# Engineering a nanobody against a MoaD/ThiS family protein

The target was a MoaD/ThiS family protein from Myxococcia, one of a group of small proteins best known as sulfur carriers. The binding site took in a β-strand, nearby loops and the end of a helix.

Target sequence: MCWQTWRTILKVKASFFGPIKRPWPEQSRQLEVGEGCTVEQLLSGLGYSPQDMRRVAVVRNGKRASLGTGLEEGDDLRFVLLAGGG

Starting nanobody (VHH, 123 residues): QVQLQESGGGLVQAGGSLRVSCAASGRTSSIKATAWFRQAPGKEREFLAAMLGGGVRVYGDSVRGRFTISRDYAKNSVDLQLDGLRPEDTAVYYCAAIVGSFDGLGEEDFDYWGQGTQVTVSS

The predicted pose of the binder on its target:
């Protein structure tokens, strides 16, 4: 998963915009995750099902990213409704 | 069913540190998330931090950089290290857990709550 006792901890910020599932009432929060964590693994840890993930797009540091994208220290992740559903 | 017991509260001087611990008992394998909240007299209950699946940790804005959540696997506890304490941190600190479906980290999403541990920071 995203965290193991012996791995480096990464600090990332996650923000949720628009009419999508949110893991907390605030728009954004700071998170700590383990080295090697992907966007998909982060969302799974936040309680997102595979169906939930199909409705969400991620913008990492201002660029569209995939669910398989590995996270890095200082990442700014924005989660928005996936346009075009297809 | 899950029972939660907080410990580690007490009186400390401003600038000091405490570690509060949340021990879980019962069907602890069903826990999806464990969080710390606090409530000062006359204030709303405030989210501080949570430990989620996969070791994902979440922090509230007001405590960024001062409080650290961790899991102690030997004690089967979720701990909150409170550093740089100020009189404004005086509150009852509560542990809470989500079992079953994990749909969010709002106060209403937590199924079980501890009795709380008092932290008092003298000026």
């Amino acid at each position: 998963m995203c965290w193991q006792t012996w791995r480096t901890i990464l600090k990332v910020k996650a923000s949720f915009f628009g009419p999508i599932k949110r893991p907390w009432p605030e728009q954004s929060r700071q998170l700590e995750v383990g080295e090697g964590c992907t966007v998909e693994q982060l969302l799974s840890g936040l309680g997102y099902s595979p169906q939930d993930m199909r409705r969400v797009a991620v913008v990492r540091n201002g660029k569209r990213a995939s669910l398989g994208t590995g996270l890095e220290e200082g990442d700014d992740l924005r989660f928005v409704l996936l346009a075009g559903g297809g | 069913q899950v029972q939660l017991q907080e410990s580690g509260g007490g009186l400390v001087q401003a600038g000091g540190s405490l570690r509060v611990s949340c021990a879980a008992s019962g069907r602890t394998s069903s826990i999806k998330a464990t969080a710390w909240f606090r409530q000062a007299p006359g204030k709303e209950r405030e989210f501080l931090a949570a430990m989620l699946g996969g070791g994902v940790r979440v922090y509230g804005d007001s405590v960024r950089g001062r409080f650290t959540i961790s899991r102690d696997y030997a004690k089967n506890s979720v701990d909150l290290q409170l550093d740089g304490l100020r009189p404004e941190d005086t509150a009852v600190y509560y542990c809470a857990a989500i079992v079953g479906s994990f749909d969010g980290l709002g106060e209403e999403d937590f199924d079980y709550w501890g009795q709380g541990t008092q932290v008092t920071v003298s000026s």

All structures and changes in binding came from computation, not experiment. Residues are numbered sequentially along each chain rather than by an antibody scheme.

In the starting model, the nanobody's CDR2 lay along the target strand, with Arg57 and Tyr59 making backbone hydrogen bonds to target Glu32 and Gln30, respectively. In CDR3, Phe102 rested against target Leu46 and Gly47, and Leu105 met target Pro23 and Trp24. Each round mutated the working design, the best sequence up to that point, and was judged against it.

## CDR2 and the target strand

Round 1 introduced p.Val56His + p.Arg57Leu in CDR2, and computed binding went down. Val56 had nestled against target Cys2, Val33 and Leu42, while Arg57 had touched target Trp3 and formed a salt bridge with Glu32. The variant could not be placed reliably, so its contacts were unknown. Leucine cannot form a salt bridge, which suggested one cause, but either mutation could have been responsible. The starting sequence remained the working design.

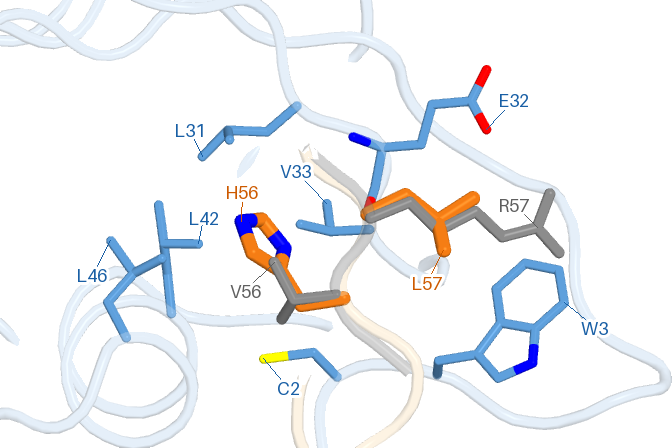
The p.Val56His + p.Arg57Leu variant is laid onto the earlier pose near target Trp3, Glu32 and Val33, with old side chains gray, new ones orange and target residues blue. These views use one predicted model apiece and draw its polar contacts as dashes; the description keeps to bonds found in a majority of the models.

## CDR3 and the target loop from Lys21 to Pro25

In round 2, p.Gly106Met in CDR3 sent computed binding sharply up. Glycine had only grazed target Pro25, whereas methionine lay against both Trp24 and Pro25. Its flexible, nonpolar side chain probably suited the faces of these rings. Nearby, binder Asp103 gained a salt bridge to target Lys21, so some of the benefit may have been indirect. Met106 entered the working design.

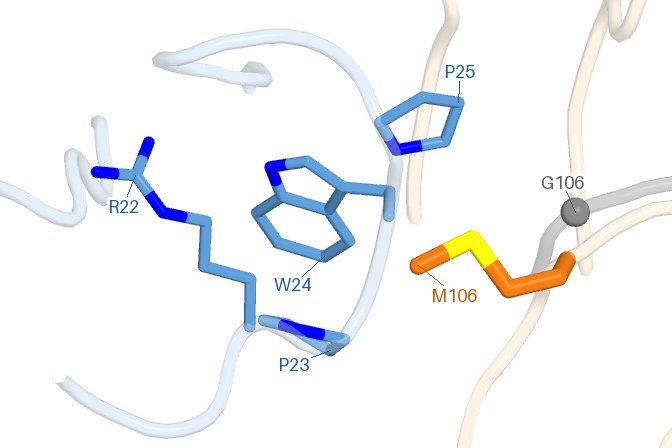
The site of p.Gly106Met is shown with target Arg22, Pro23, Trp24 and Pro25.

With p.Asp103Tyr in round 3, computed binding went far down. This CDR3 position lost its salt bridge to target Lys21, and the tyrosine made only glancing contact with target Lys21 and Leu46. A charge pair had apparently been traded for a ring with little to lie against, and Asp103 was retained.

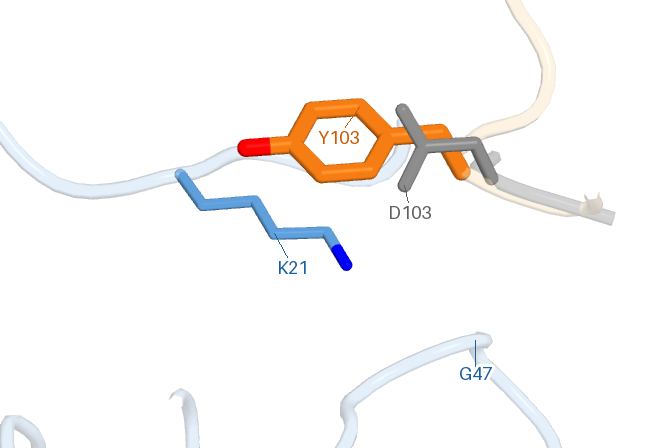
Target Lys21 and Gly47 are drawn beside p.Asp103Tyr.

Round 4 tested p.Met106Glu, and computed binding went down steeply. Methionine had covered target Trp24 and Pro25, but no dependable model of the glutamate complex emerged for comparison. A charged carboxylate would plausibly be a poor partner for that nonpolar patch. The working design kept Met106.

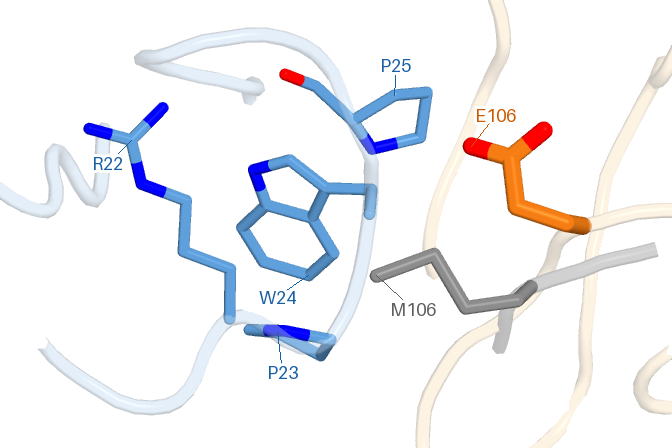
The mutation p.Met106Glu appears with the target loop from Arg22 to Pro25.

## Contacts around target Glu32 and Leu46

Round 5 combined p.Arg57Lys + p.Phe102Leu, in CDR2 and CDR3, and computed binding went up. Lysine preserved the salt bridge, packing and backbone hydrogen bond with target Glu32. Leucine stayed against target Leu46 but gave up phenylalanine's contact with Gly47.

Elsewhere, binder Gly104 gained a backbone hydrogen bond to target Leu46 and binder Leu105 settled against target Trp24. Binder Val56 lost its contact with target Leu42, and binder Tyr59 its hydrogen bond to target Glu32. The smaller residue at 102 may have let CDR3 seat better, but the effects of the two mutations could not be separated. Both were carried forward.

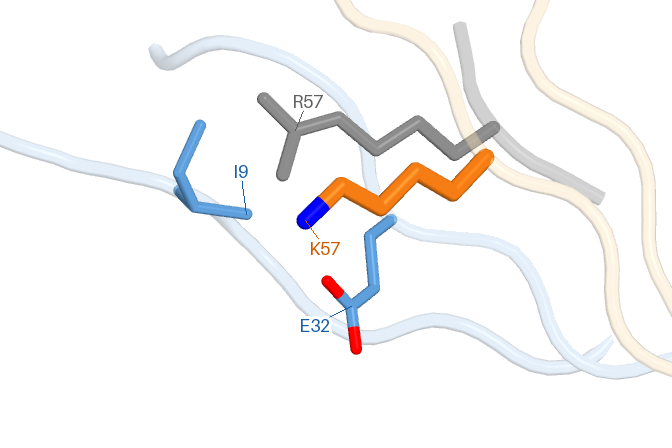
The mutation p.Arg57Lys is shown near target Ile9 and Glu32.

After p.Gly104Leu in round 6, computed binding went down sharply. The new CDR3 side chain reached target Arg22, Pro23 and Trp24, but the backbone hydrogen bond to target Leu46 disappeared, and binder Leu105 and Met106 both came off target Trp24. Leucine seemed to win its contacts by displacing its neighbors, a cost that added contacts in CDR2 did not repay. Gly104 stayed.

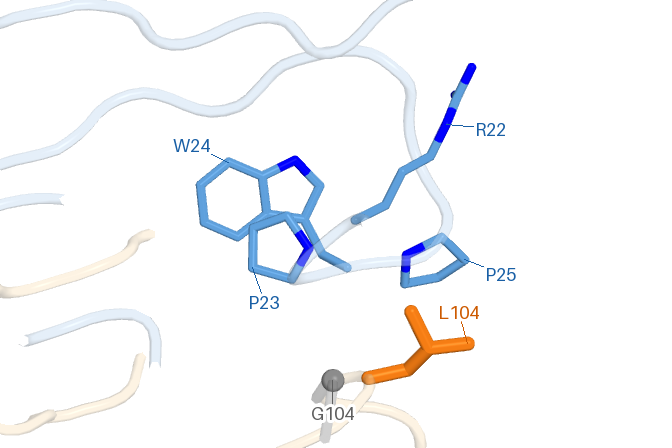
For p.Gly104Leu, the old binder is laid onto the new pose beside target Arg22, Pro23, Trp24 and Pro25.

Round 7 made the adjacent CDR3 mutations p.Leu102Val + p.Asp103Gly, and computed binding went down. The shorter valine scarcely reached target Leu46, and glycine had no charge to offer target Lys21. Binder Gly104 also lost its backbone bond to target Leu46. Either truncation could have loosened the loop, and neither was kept.

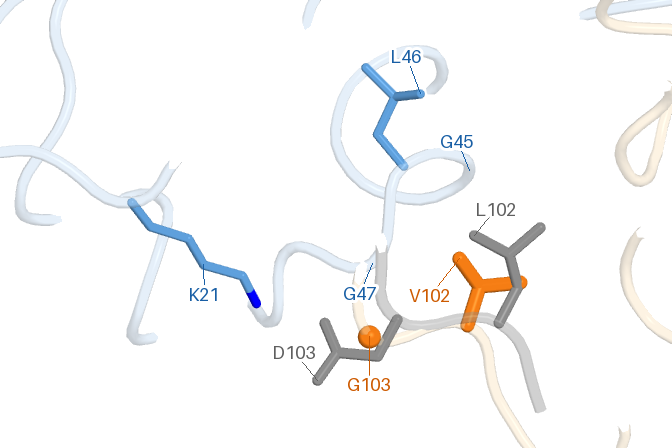
Target Lys21, Gly45, Leu46 and Gly47 are drawn around p.Leu102Val + p.Asp103Gly.

The pair p.Lys57His + p.Asp103Phe in round 8 drove computed binding far down. Histidine still touched and hydrogen-bonded to target Glu32 but formed no salt bridge, while phenylalanine merely brushed target Lys21, Arg22 and Pro23. Binder Gly104 lost its bond to target Leu46, and binder Leu105 its packing on target Trp24. Removing charge pairing from CDR2 and CDR3 together was a likely cause, and the variant was set aside.

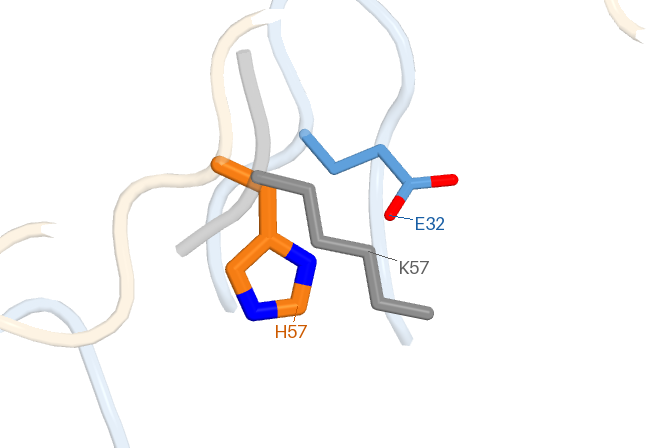
The mutation p.Lys57His is shown with target Glu32.

Round 9 brought p.Gly104Ile + p.Met106Glu into CDR3, and computed binding went down. Isoleucine lay against target Trp24 and Pro25 but lacked glycine's backbone bond to target Leu46. Glutamate kept only target Pro25, where methionine had also reached Arg22 and Trp24. The salt bridge from binder Asp103 and the packing of binder Leu105 were lost too, suggesting a rearranged loop. The working design was unchanged.

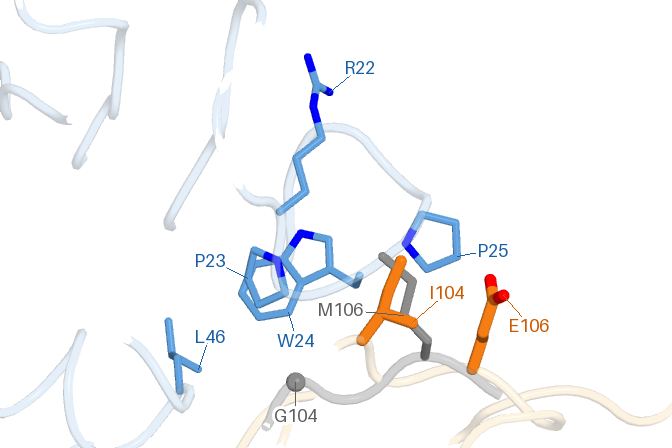
The pair p.Gly104Ile + p.Met106Glu appears with target Arg22 to Pro25 and Leu46.

## The CDR2 turn and the charged contacts

In round 10, p.Gly54Gln in CDR2 left computed binding about level. Glycine had lain at the fringe of target Cys2 and Gln4, and glutamine made fuller contact with target Trp3 and Gln4. Extra contact near the target's N-terminus apparently added little, so the mutation was not adopted.

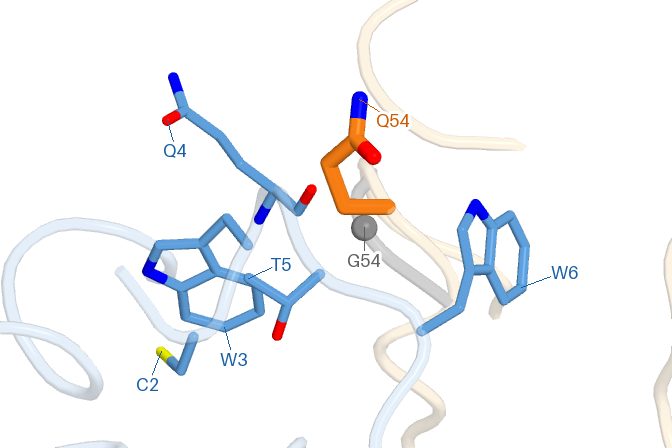
The site of p.Gly54Gln is shown with target residues Cys2 to Trp6.

Round 11 tested p.Asp103Leu, and computed binding went down by a wide margin. Leucine resembles aspartate in its branching but has no charge, and it hardly met target Lys21. Binder Gly104 again lost its bond to target Leu46 and binder Leu105 its packing on target Trp24, although CDR2 gained contacts. Together with round 3, this pointed to the carboxylate as the useful feature, and Asp103 remained.

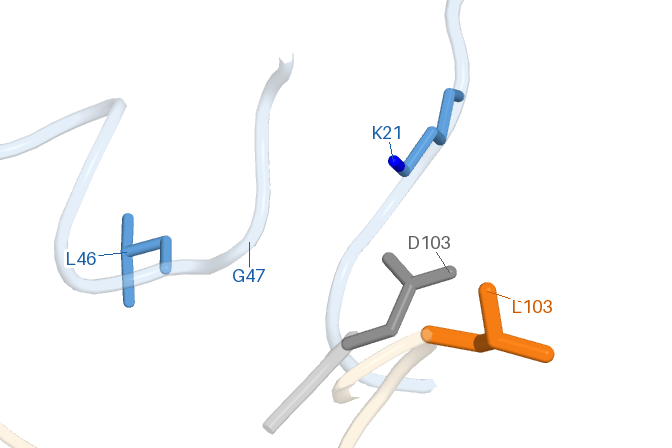
Target Lys21, Leu46 and Gly47 are drawn beside p.Asp103Leu.

With p.Val56Thr in CDR2 in round 12, computed binding went up. Valine had rested on target Val33, whereas threonine only skimmed target Leu31, Glu32 and Val33, so the contacts did not explain the gain. Threonine keeps valine's branched shape while replacing a methyl group with a hydroxyl, which might suit a partly exposed position. Thr56 joined the working design.

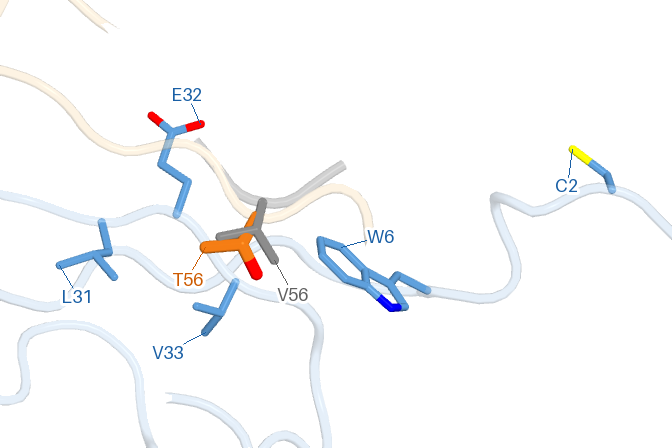
The mutation p.Val56Thr is shown among target Cys2, Trp6, Leu31, Glu32 and Val33.

Round 13 introduced p.Lys57Tyr, and computed binding went down. Tyrosine preserved the backbone hydrogen bond and packing with target Glu32, leaving the salt bridge as the interaction that was lost. Because the mutation came alone, it gave more direct evidence than rounds 1 and 8 that positive charge mattered at this CDR2 position. Lys57 was retained.

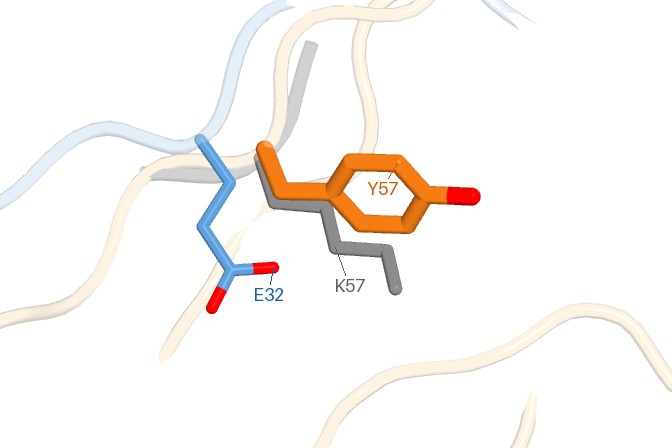
Target Glu32 is drawn next to p.Lys57Tyr.

Under p.Lys57Arg + p.Met106Glu in round 14, computed binding went down. Arginine reproduced lysine's interactions with target Glu32, while glutamate touched target Pro25 but no longer Trp24. Some hydrogen bonds appeared elsewhere, but binder Val58, Arg64 and Gly104 lost contacts with target Leu31, Gln30 and Leu46, respectively. Round 4 made glutamate the likelier cause, without excluding a part for arginine. Neither mutation was carried forward.

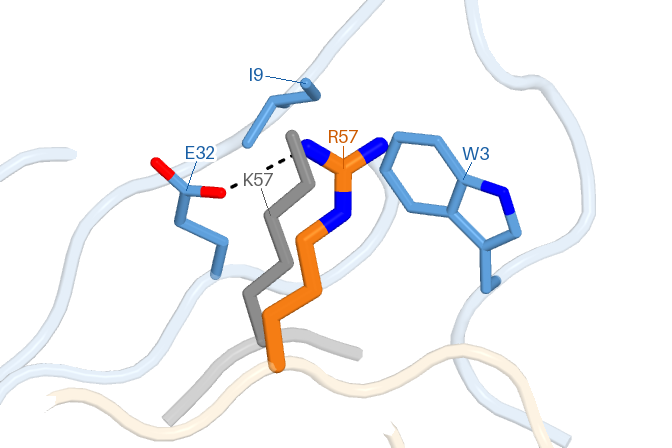
The mutation p.Lys57Arg appears with target Trp3, Ile9 and Glu32.

## The target loops and the adjoining strand

Round 15 placed p.Gly104Asp in CDR3, and computed binding was essentially unchanged. The backbone bond to target Leu46 gave way to contact with target Pro23. Binder Asp103 gained a hydrogen bond to target Lys21, and binder Met106 reached target Arg22. Unlike leucine and isoleucine, aspartate left its neighbors on target Trp24, which suggested that disturbed packing had mattered more in those variants than the lost backbone bond. The working design kept glycine.

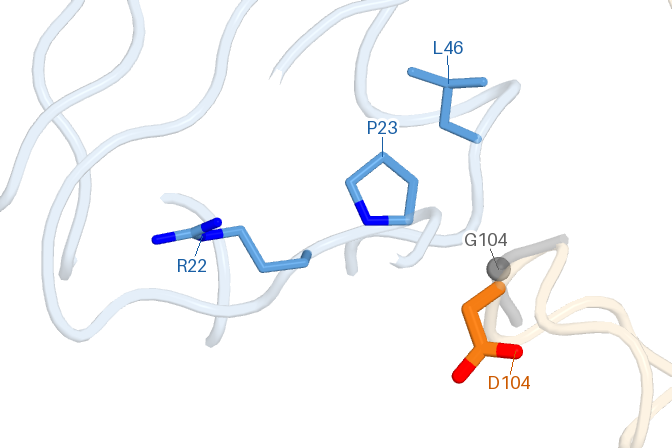
The site of p.Gly104Asp is shown with target Arg22, Pro23 and Leu46.

In round 16, the CDR2 pair p.Gly55Met + p.Tyr59Lys took computed binding sharply down. Methionine, like the glycine before it, made little contact with target Trp3. Lysine kept the backbone bond to target Gln30 and replaced tyrosine's packing on target Glu32 with a salt bridge, while binder Arg64 lost its packing on target Gln30. Since binder Lys57 already paired with that glutamate, another positive charge may have been worth less than the ring, although methionine could also have been at fault. Both were discarded.

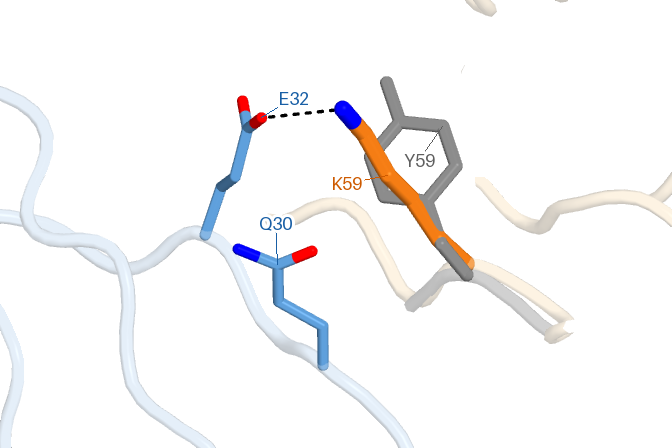
Target Gln30 and Glu32 are drawn beside p.Tyr59Lys.

Round 17 applied p.Met106Glu alone to the current working design, and computed binding went down. Glutamate held on to target Pro25 but lost Trp24. Although binder Leu102 picked up contacts, binder Asp103 lost its salt bridge and binder Gly104 its backbone bond. Methionine, which was retained, therefore seemed both to cover the tryptophan and to help position the rest of CDR3.

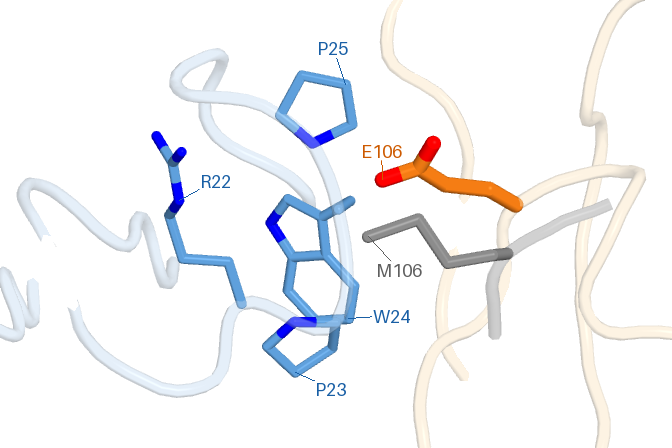
The mutation p.Met106Glu is shown with target Arg22, Pro23, Trp24 and Pro25.

When round 18 combined p.Lys57Ile + p.Leu105Val, computed binding went down steeply. In CDR2, Lys57 had paired with target Glu32; in CDR3, Leu105 had bonded to the backbone of target Pro23 and leaned on Trp24. The variant's placement was too uncertain to assign new contacts. Lost charge and shorter reach were both plausible causes, and neither mutation was adopted.

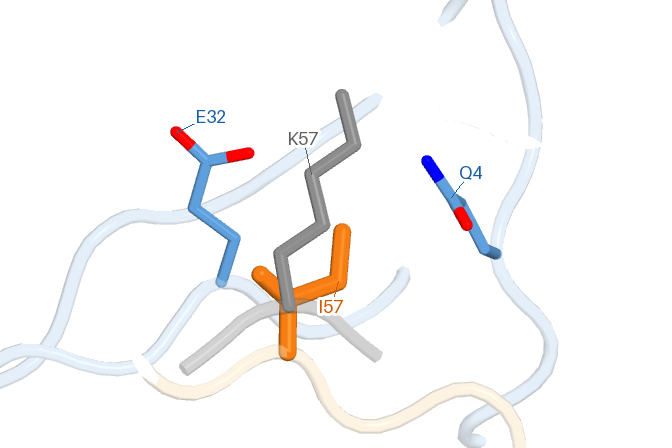
The site of p.Lys57Ile appears with target Gln4 and Glu32.

Round 19 tested p.Asp103Trp in CDR3, and computed binding went down. The large indole lay against target Lys21, Gly47 and Tyr48 but could not form the salt bridge. That packing may explain why the loss was milder than with tyrosine or leucine, although those were tested in earlier working designs. Asp103 stayed in place.

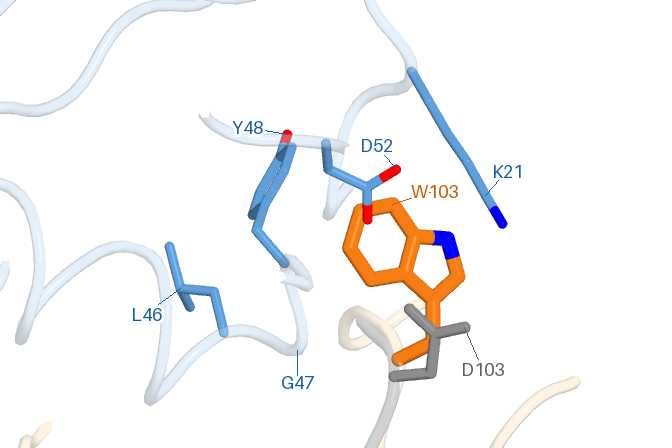
The mutation p.Asp103Trp is shown among target Lys21, Leu46, Gly47, Tyr48 and Asp52.

## The whole interface

The best design overall was the one formed in round 12, carrying p.Val56Thr + p.Arg57Lys + p.Phe102Leu + p.Gly106Met. Its computed binding was far above that of the starting nanobody, and its interface was predicted with confidence.

Final sequence: QVQLQESGGGLVQAGGSLRVSCAASGRTSSIKATAWFRQAPGKEREFLAAMLGGGTKVYGDSVRGRFTISRDYAKNSVDLQLDGLRPEDTAVYYCAAIVGSLDGLMEEDFDYWGQGTQVTVSS

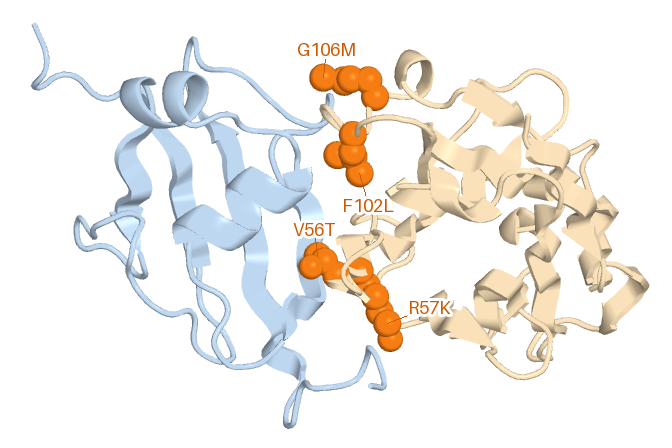
The whole final complex is shown with the target pale blue, the binder pale orange and the side chains that differ from the start as orange spheres.

Along the target strand, the predictions favored a CDR2 that paired its backbone with target Gln30 and Glu32 and offered the glutamate a positive side chain, lysine or arginine, from position 57. Threonine was preferred to valine at binder position 56. Binder Val58 rested on target Trp24, Arg29 and Leu31, and binder Tyr59 on target Glu32. Framework residues Phe47, Asp61 and Arg64 added contacts with target Arg29, Ser28 and Gln30, though they, like Val58, were never varied.

In CDR3, the predictions favored aspartate at 103 opposite target Lys21 and nonpolar methionine at 106 over target Trp24 and Pro25. The best design also had leucines at 102 and 105 against target Leu46 and Trp24, and position 104 accepted glycine or aspartate. The predictions argued against uncharged residues at 57 or 103, glutamate at 106 and bulky nonpolar residues at 104. Shortening 102 or 105 and replacing Tyr59 were suspect too, but were tested only alongside other mutations. On this target, added contact was most favored where it covered the nonpolar rings without displacing neighboring side chains or breaking a charge pair.